# Reading mutations at a minibinder's interface with phosphoglycolate phosphatase

The starting design is a 65-residue minibinder that rests two helices against a bacterial phosphoglycolate phosphatase. All structures and effects on binding described here come from a predictive model, and none has been measured in a laboratory.

Target sequence: MQPHFTENLDAMLFDFEGTLVSFEWKIPEAVEDVLNKLETMGFARTRIRSRKYSTLLLEAMQVAPEIGVRPEDVRDEICRIYDSYDLDALTRWNLRPGAKDFLNTLKKRGIRIGLVSNVGGKALTEALLKLGLEAVFDVVLSRNDVANLKPGPDGINLALHRMGVEKDRSIFAGDSLDDVHAARNAGLKVMIITNGENARQEILAALPDRVFDTYEELLRTM

Starting binder: MKELLAALEMRANMIIVKKEYLQNNPDTGLTPEQRKARLAELDAEQEIVYAMIDAVEAEIAREEQ

The predicted pose of the binder on its target:
């Protein structure tokens, strides 16, 4: 009899977009809108090198003092833009096949479930209601609940603390390199579903603890 | 080349994250002088990584012509 990887788990944490639902964010458009907004605030476009939305925000906040702009004001303006892209993506999000069944199976086994997402709180709350997932998670953390987005570990650490669970009896499930690095920065094992934000070869090169293609394949071994 | 570019971009993103953590975490155990020195080291590494990214991107563009 082969035990499932969940037999020694007290908790499982999840990313949202690309992991539980399809990846629908219009990243190039969001990045361009942010860069245009930063120019109106006095930033030289060439001073901001990141084109990844999570680290673009962090870099802009780090540069802001050099031009006499408050990092908090930068965060507010960029997050306003990101909120609109969240709400746009909300119109297209659909559950990945087997995701809801997998979450329900975890709950039946007494495994705590946390959600740690760079998505804004308004869109995340609306998505969970729309998808019938409002009561599934023991903890839900959005962009608004943490000072630092993934790939920083802040959200993962906060979720584990609130659930009262140990890192070595927990795992993070995501779809992106940000998820790999957030989990590693938090000292947590990580598993990655393919066909999300990052290409399969990028994910494999990052050597996550587990890679899977579908929730159905996980369910079949349970 | 595209695999090298992805690795360099990852390192650039991680430098940004490390700087943010160091700047905003008072519980690092570092003195103000040590914090400034560590941030300067990260700034120097960032400059090098960005230069490497520029070089790799230029080579990819040349190969695709």
């Amino acid at each position: 009899m082969q035990p499932h990887f969940t037999e020694n788990l007290d908790a499982m944490l999840f990313d949202f977009e690309g992991t539980l639902v399809s990846f629908e964010w219009k990243i190039p458009e969001a990045v361009e809108d942010v860069l245009n907004k930063l120019e109106t605030m006095g930033f030289a476009r060439t001073r901001i090198r990141s084109r990844k939305y999570s680290t673009l925000l962090l870099e802009a906040m780090q540069v802001a003092p050099e031009i006499g702009v408050r990092p908090e004001d930068v965060r507010d303006e960029i997050c306003r833009i990101y909120d609109s892209y969240d709400l746009d993506a909300l119109t297209r999000w659909n559950l990945r096949p087997g995701a809801k069944d997998f979450l329900n199976t975890l709950k039946k086994r007494g495994i705590r479930i946390g959600l740690v997402s760079n998505v804004g709180g308004k869109a995340l709350t609306e998505a969970l209601l729309k998808l019938g997932l409002e009561a599934v998670f023991d903890v839900v953390l959005s962009r608004n609940d943490v000072a630092n987005l993934k790939p920083g570990p802040d959200g993962i650490n906060l979720a584990l603390h609130r659930m009262g669970v140990e890192k070595d009896r927990s795992i993070f499930a995501g779809d992106s390199l940000d998820d790999v690095h957030a989990a590693r920065n938090a000292g947590l094992k990580v598993m990655i579903i393919t066909n999300g934000e990052n290409a399969r070869q990028e994910i494999l090169a990052a050597l996550p603890d587990r890679v899977f293609d579908t929730y159905e394949e996980l369910l079949r071994t349970m | 080349m595209k695999e090298l570019l992805a690795a360099l971009e990852m390192r650039a993103n991680m430098i940004i994250v490390k700087k943010e953590y160091l700047q905003n975490n008072p519980d690092t155990g570092l003195t103000p002088e040590q914090r400034k020195a560590r941030l300067a080291e990260l700034d120097a590494e960032q400059e090098i990584v960005y230069a490497m990214i520029d070089a790799v991107e230029a080579e990819i563009a040349r190969e695709e012509q």

The binder's first helix supplies most of the interface. Its Met10 and Met14 lie against target His181, Asn13 hydrogen-bonds to target Thr55, and Val17 meets target Pro151. Binder Ile16, Lys19 and Glu20 line the target helix carrying Leu58 and Gln62. From the second helix, Tyr50 and Asp54 reach target Arg49.

## Trial 1: Asparagine 24 to threonine

Binder Asn24, at the end of the first helix, has no consistent partner on the target. With threonine here, the design ranks higher and becomes the current lead.

Thr24 hydrogen-bonds to Asn148 in a target loop, and binder Glu20 gains a hydrogen bond to target Gln62. The short hydroxyl-bearing side chain probably helps fasten this end of the helix.

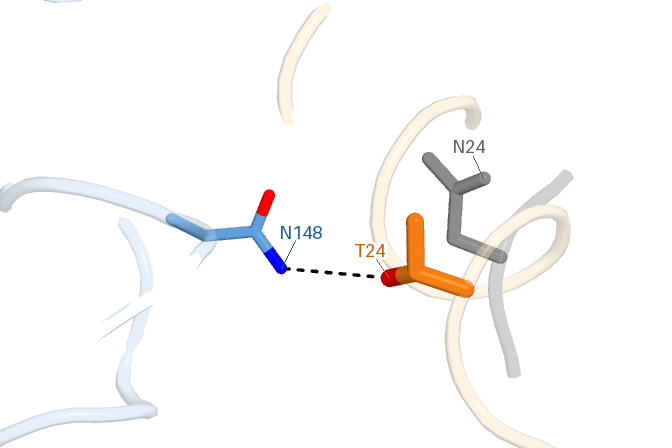
Asparagine 24 (gray) to threonine (orange), beside target Asn148 (blue). Here and below, any dashes link polar atoms that lie close in one sampled model; a bond that most other predictions lack is treated as absent in the text.

## Trial 2: Asparagine 13 to glycine

In the current lead, Asn13 hydrogen-bonds to target Ser50 and Thr55 and lies against target Lys52. Glycine is predicted to weaken binding greatly.

The model can no longer place the binder reliably. Glycine removes the amide that suits those two hydroxyl groups, and its flexibility may also loosen the helix.

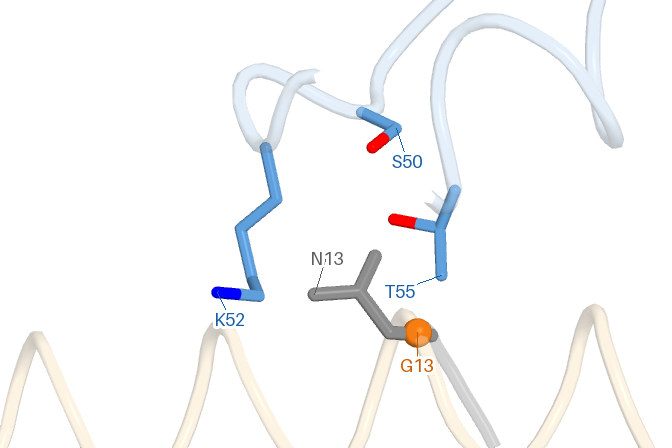
Asparagine 13 to glycine, with target Ser50, Lys52 and Thr55.

## Trial 3: Valine 17 to tyrosine and glutamine 23 to methionine

On the first helix, Val17 rests on target Pro151, while Gln23 grazes target Gln62. The double mutant ranks about level with the current lead, which stays.

Tyr17 spreads across target Pro151, Gly152 and Pro153, and Met23 settles against target Gln62. However, binder Glu20 loses contact with target Asn148, so gains and losses may cancel.

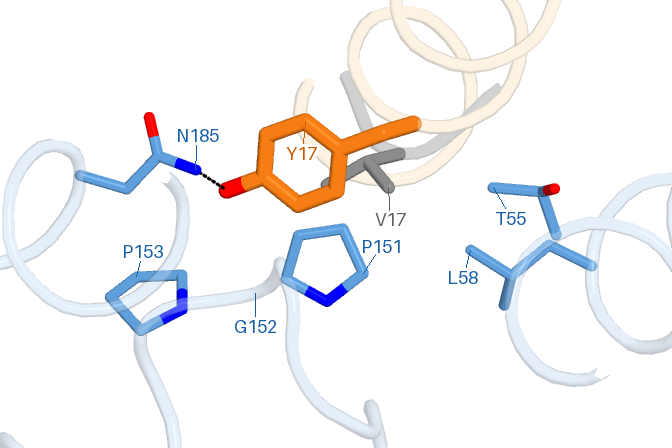
Valine 17 to tyrosine, near target Pro151, Gly152 and Pro153.

## Trial 4: Tyrosine 50 to methionine

Tyr50, on the second helix, lies against target Arg49 and hydrogen-bonds to target Glu59. The methionine variant is far less likely to bind, by the model.

No dependable bound arrangement emerges. Tyrosine offers a flat ring to the arginine and a hydroxyl to the glutamate, and methionine probably fares poorly because it has neither.

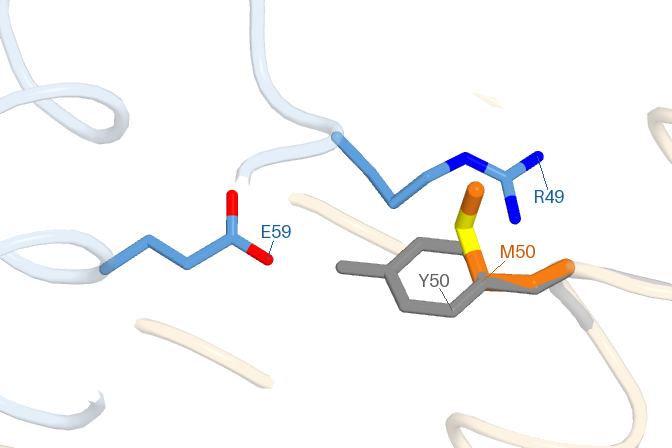
Tyrosine 50 to methionine, overlaid on the earlier design's pose, with target Arg49 and Glu59.

## Trial 5: Methionine 10 to phenylalanine and asparagine 13 to glycine

Binder Met10 touches target His181, one helical turn from Asn13 and its bonds to target Ser50 and Thr55. Changing both ranks the design far lower.

The binder's placement is uncertain. Glycine alone has a similar effect in trial 2, so this result says little about phenylalanine.

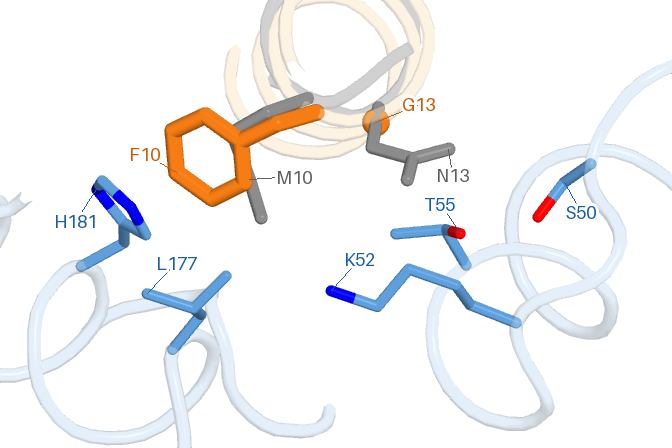
Methionine 10 to phenylalanine and asparagine 13 to glycine, with target Ser50, Thr55, Leu177 and His181.

## Trial 6: Methionine 14 to tryptophan

In the current lead's first helix, Met14 spans target Pro151 and His181. Tryptophan is predicted to weaken binding.

Trp14 only brushes target Asn185, and binder Glu20 loses its hydrogen bond to target Gln62. The bulky, rigid ring apparently cannot settle where flexible methionine fits.

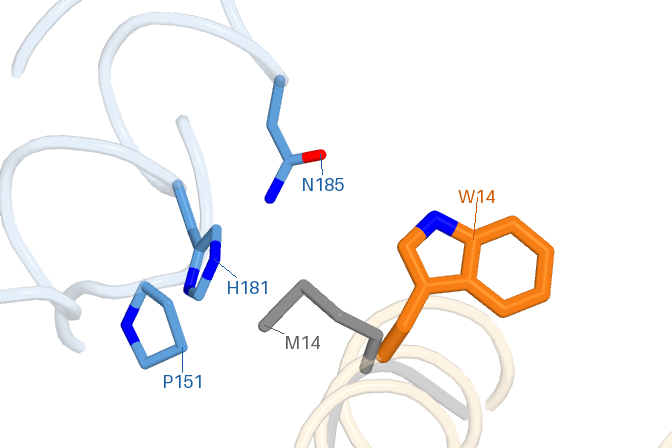
Methionine 14 to tryptophan, with target Pro151, His181 and Asn185.

## Trial 7: Isoleucine 16 to valine

Binder Ile16 nestles among target Thr55, Leu58 and Glu59 and makes a backbone hydrogen bond with target Gln62. By the model, valine leaves the design far less likely to bind.

The prediction gives no trustworthy contacts to inspect. Valine is just one carbon smaller, which suggests that this patch needs filling closely, although valine's lower helix preference could contribute.

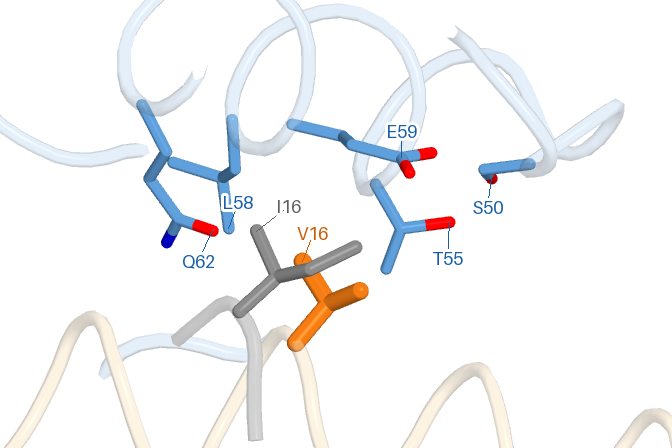
Isoleucine 16 to valine, with target Thr55, Leu58, Glu59 and Gln62.

## Trial 8: Asparagine 13 to glutamate and valine 17 to threonine

Binder Asn13 bonds to target Ser50 and Thr55, and Val17 covers target Pro151. The pair of mutations ranks lower than the current lead.

Glu13 still touches target Lys52 and Thr55, but loses the hydrogen bonds and brings its negative charge near target Asp178. Thr17 stays on target Pro151, while binder Met14 loses its packing. Charge repulsion is a plausible cause, though the two mutations' effects cannot be separated.

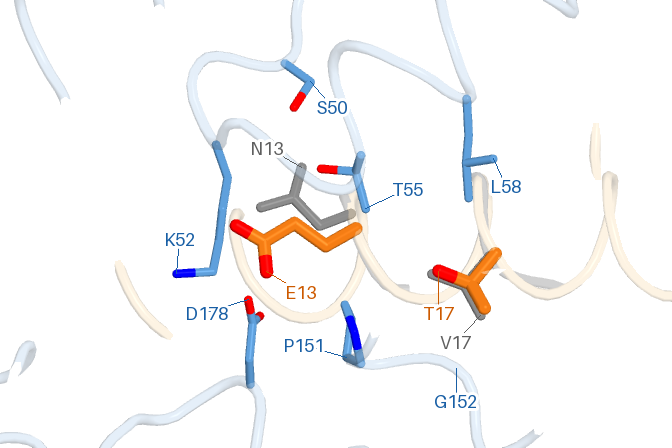
Asparagine 13 to glutamate and valine 17 to threonine, with target Lys52, Thr55, Pro151 and Asp178.

## Trial 9: Glutamate 20 to aspartate

Binder Glu20 lies against target Leu58 and Asn148 and hydrogen-bonds to target Gln62. Shortening it leaves predicted binding essentially unchanged, and the mutation is not kept.

Asp20 retains the Leu58 contact and hydrogen-bonds to target Asn148 instead, which looks like an even exchange.

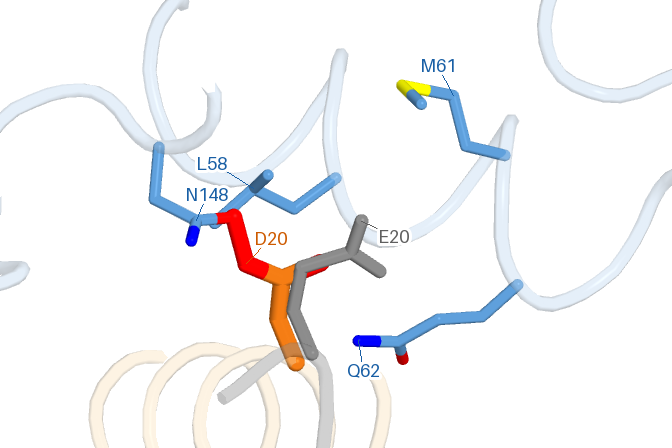
Glutamate 20 to aspartate, with target Leu58, Gln62 and Asn148.

## Trial 10: Methionine 14 to valine

Binder Met14, which contacts target Pro151 and His181, now gives way to a smaller, branched residue. The variant ranks lower.

Val14 hardly reaches target His181, and a new backbone hydrogen bond between binder Tyr50 and target Arg49 does not compensate. Together with the tryptophan result, this suggests that the position needs both length and flexibility.

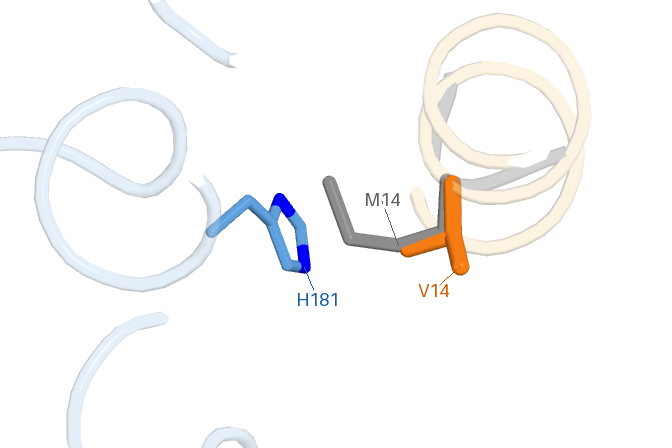
Methionine 14 to valine beside target His181, with the old binder overlaid on the new pose.

## Trial 11: Asparagine 13 to histidine and glutamate 20 to methionine

Both binder residues make hydrogen bonds, Asn13 to target Ser50 and Thr55, and Glu20 to target Gln62. Replacing them is predicted to weaken binding sharply.

The model finds no convincing placement. Histidine may fit poorly in asparagine's polar niche, but Met20 could share responsibility.

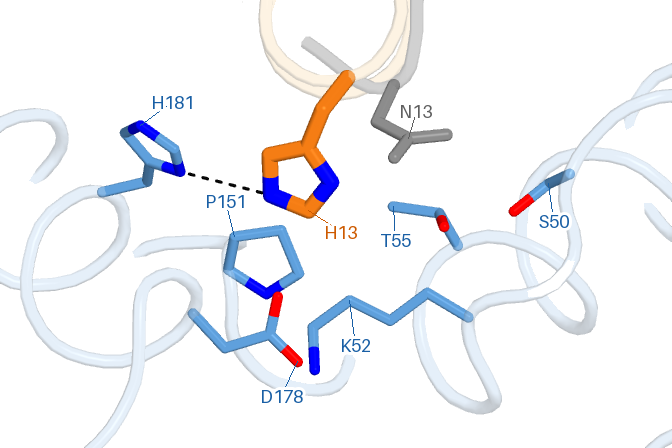
Asparagine 13 to histidine, with target Ser50, Lys52, Thr55 and Asp178.

## Trial 12: Tyrosine 21 to histidine

Tyr21, on the first helix, skims target Asn148 and Asp154. The histidine variant is about as likely to bind, by the model, and the current lead stands.

His21 makes only glancing contact with target Asn148. Neither ring seems to contribute much in this setting.

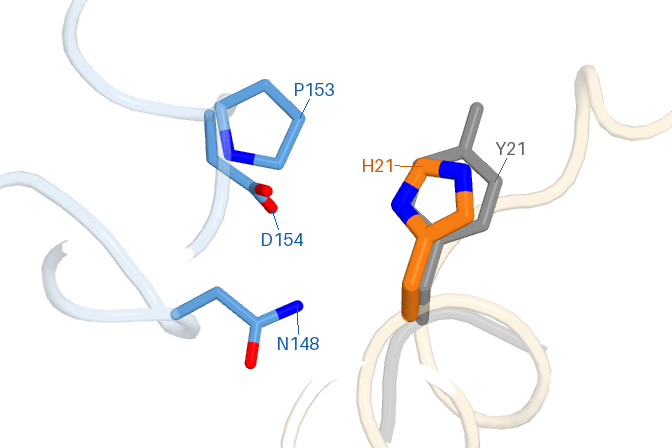
Tyrosine 21 to histidine, with target Asn148, Pro153 and Asp154.

## Trial 13: Glutamate 20 to aspartate and aspartate 54 to isoleucine

Binder Glu20 contacts target Leu58, Gln62 and Asn148, while Asp54 on the second helix forms a salt bridge with target Arg49. The variant ranks about the same and is not carried forward.

The binder, however, sits differently. Asp20 now forms a salt bridge with target Lys52 and a hydrogen bond to target Thr55, close to the like charge of target Asp178. Ile54 has no lasting contact. The new interactions may offset the lost ones, so a similar rank does not show that Asp54 is dispensable in the original pose.

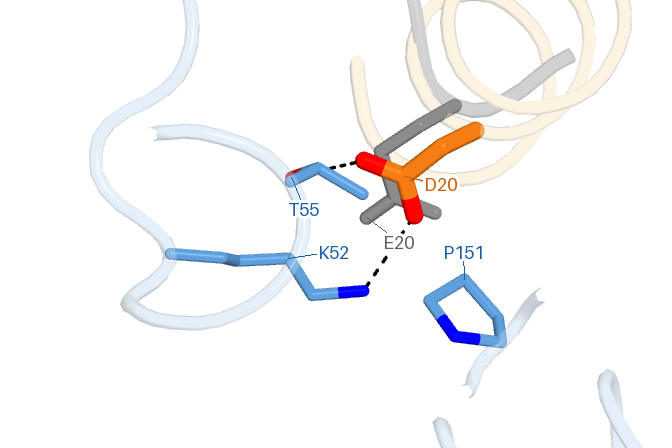
Glutamate 20 to aspartate near target Lys52, Thr55 and Pro151, with the old binder overlaid on the new pose.

## Trial 14: Asparagine 13 to glutamate and tyrosine 50 to glutamine

These mutations affect both binder helices, where Asn13 bonds to target Ser50 and Thr55, and Tyr50 engages target Arg49 and Glu59. The design ranks far lower.

Its position on the target is unresolved. Glu13 still permits a defined pose in trial 8, so losing the tyrosine probably adds to the damage, although that trial also differs at position 17.

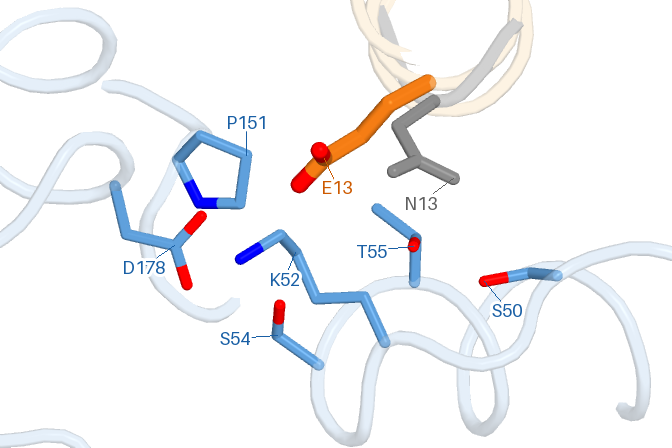
Asparagine 13 to glutamate, overlaid on the earlier design's pose, with target Ser50, Lys52, Thr55 and Asp178.

## Trial 15: Glutamate 20 to alanine and asparagine 25 to histidine

Binder Glu20 touches target Leu58, Gln62 and Asn148, whereas Asn25, in the loop after the first helix, has no regular target partner. Together the mutations are predicted to strengthen binding greatly, and this variant, which retains Thr24, becomes the current lead.

Ala20 rests on target Leu58, His25 lightly touches target Asn148 and Asp154, and Thr24 gains packing against target Ala147. Small, helix-favoring alanine may let this end of the binder seat more snugly. Still, these modest contact changes do not fully explain so large a gain, and neither mutation is tested alone.

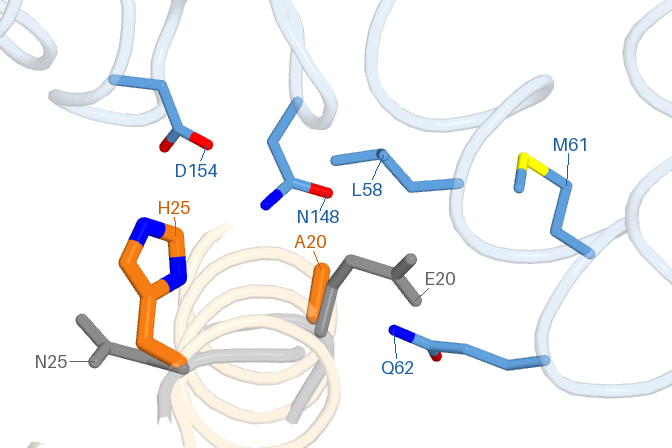
Glutamate 20 to alanine and asparagine 25 to histidine, with target Leu58, Gln62, Asn148 and Asp154.

## Trial 16: Alanine 20 to serine and aspartate 54 to leucine

In the current lead, Ala20 contacts target Leu58 and Asp54 pairs with target Arg49. The double mutant is less likely to bind, by the model.

Ser20 keeps the Leu58 contact and adds a hydrogen bond to target Asn148. Leu54 scarcely meets target Arg49, which pairs with binder Glu57 instead. The cost may come from placing a hydroxyl beside a hydrophobic residue, from trading away the original salt bridge, or from both.

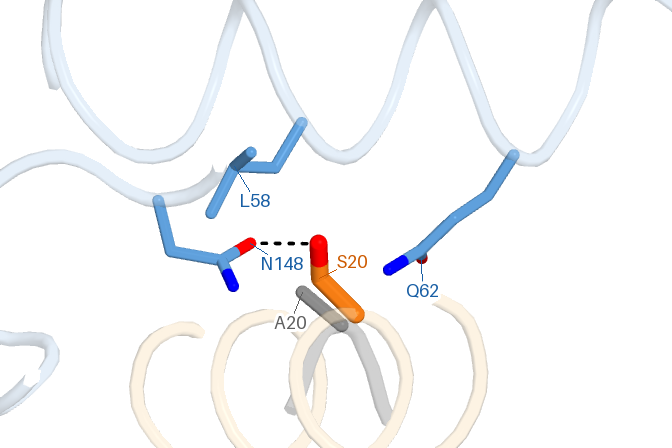
Alanine 20 to serine, with target Leu58, Gln62 and Asn148.

## What this target wants from a binder

The best design overall comes from trial 15 and carries Ala20, Thr24 and His25. It ranks far higher than the start, and its interface is predicted with confidence.

Final binder: MKELLAALEMRANMIIVKKAYLQTHPDTGLTPEQRKARLAELDAEQEIVYAMIDAVEAEIAREEQ

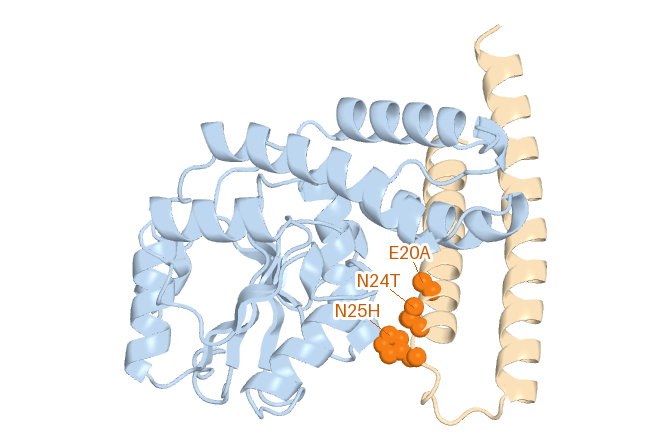
The final complex, with the target pale blue, the binder pale orange and the side chains that differ from the start as orange spheres.

The predictions favor a first helix with asparagine at 13 to hydrogen-bond to target Ser50 and Thr55, isoleucine at 16 to fill the patch around target Leu58, and flexible methionine at 14 to span target Pro151 and His181. On the second helix, they favor tyrosine at 50 for target Arg49 and Glu59. Binder Asp54 adds a salt bridge, though its separate value is untested.

Toward the end of the first helix, the model prefers threonine at 24 against target Ala147 and Asn148, along with the combination of a small alanine at 20 and histidine at 25. Binder positions 17, 21 and 23 appear more tolerant.

The predictions argue against glycine at 13, a shorter side chain at 16, a bulky ring or short branch at 14, and loss of the tyrosine at 50. More tentatively, they disfavor a negative charge at 13, close to target Asp178.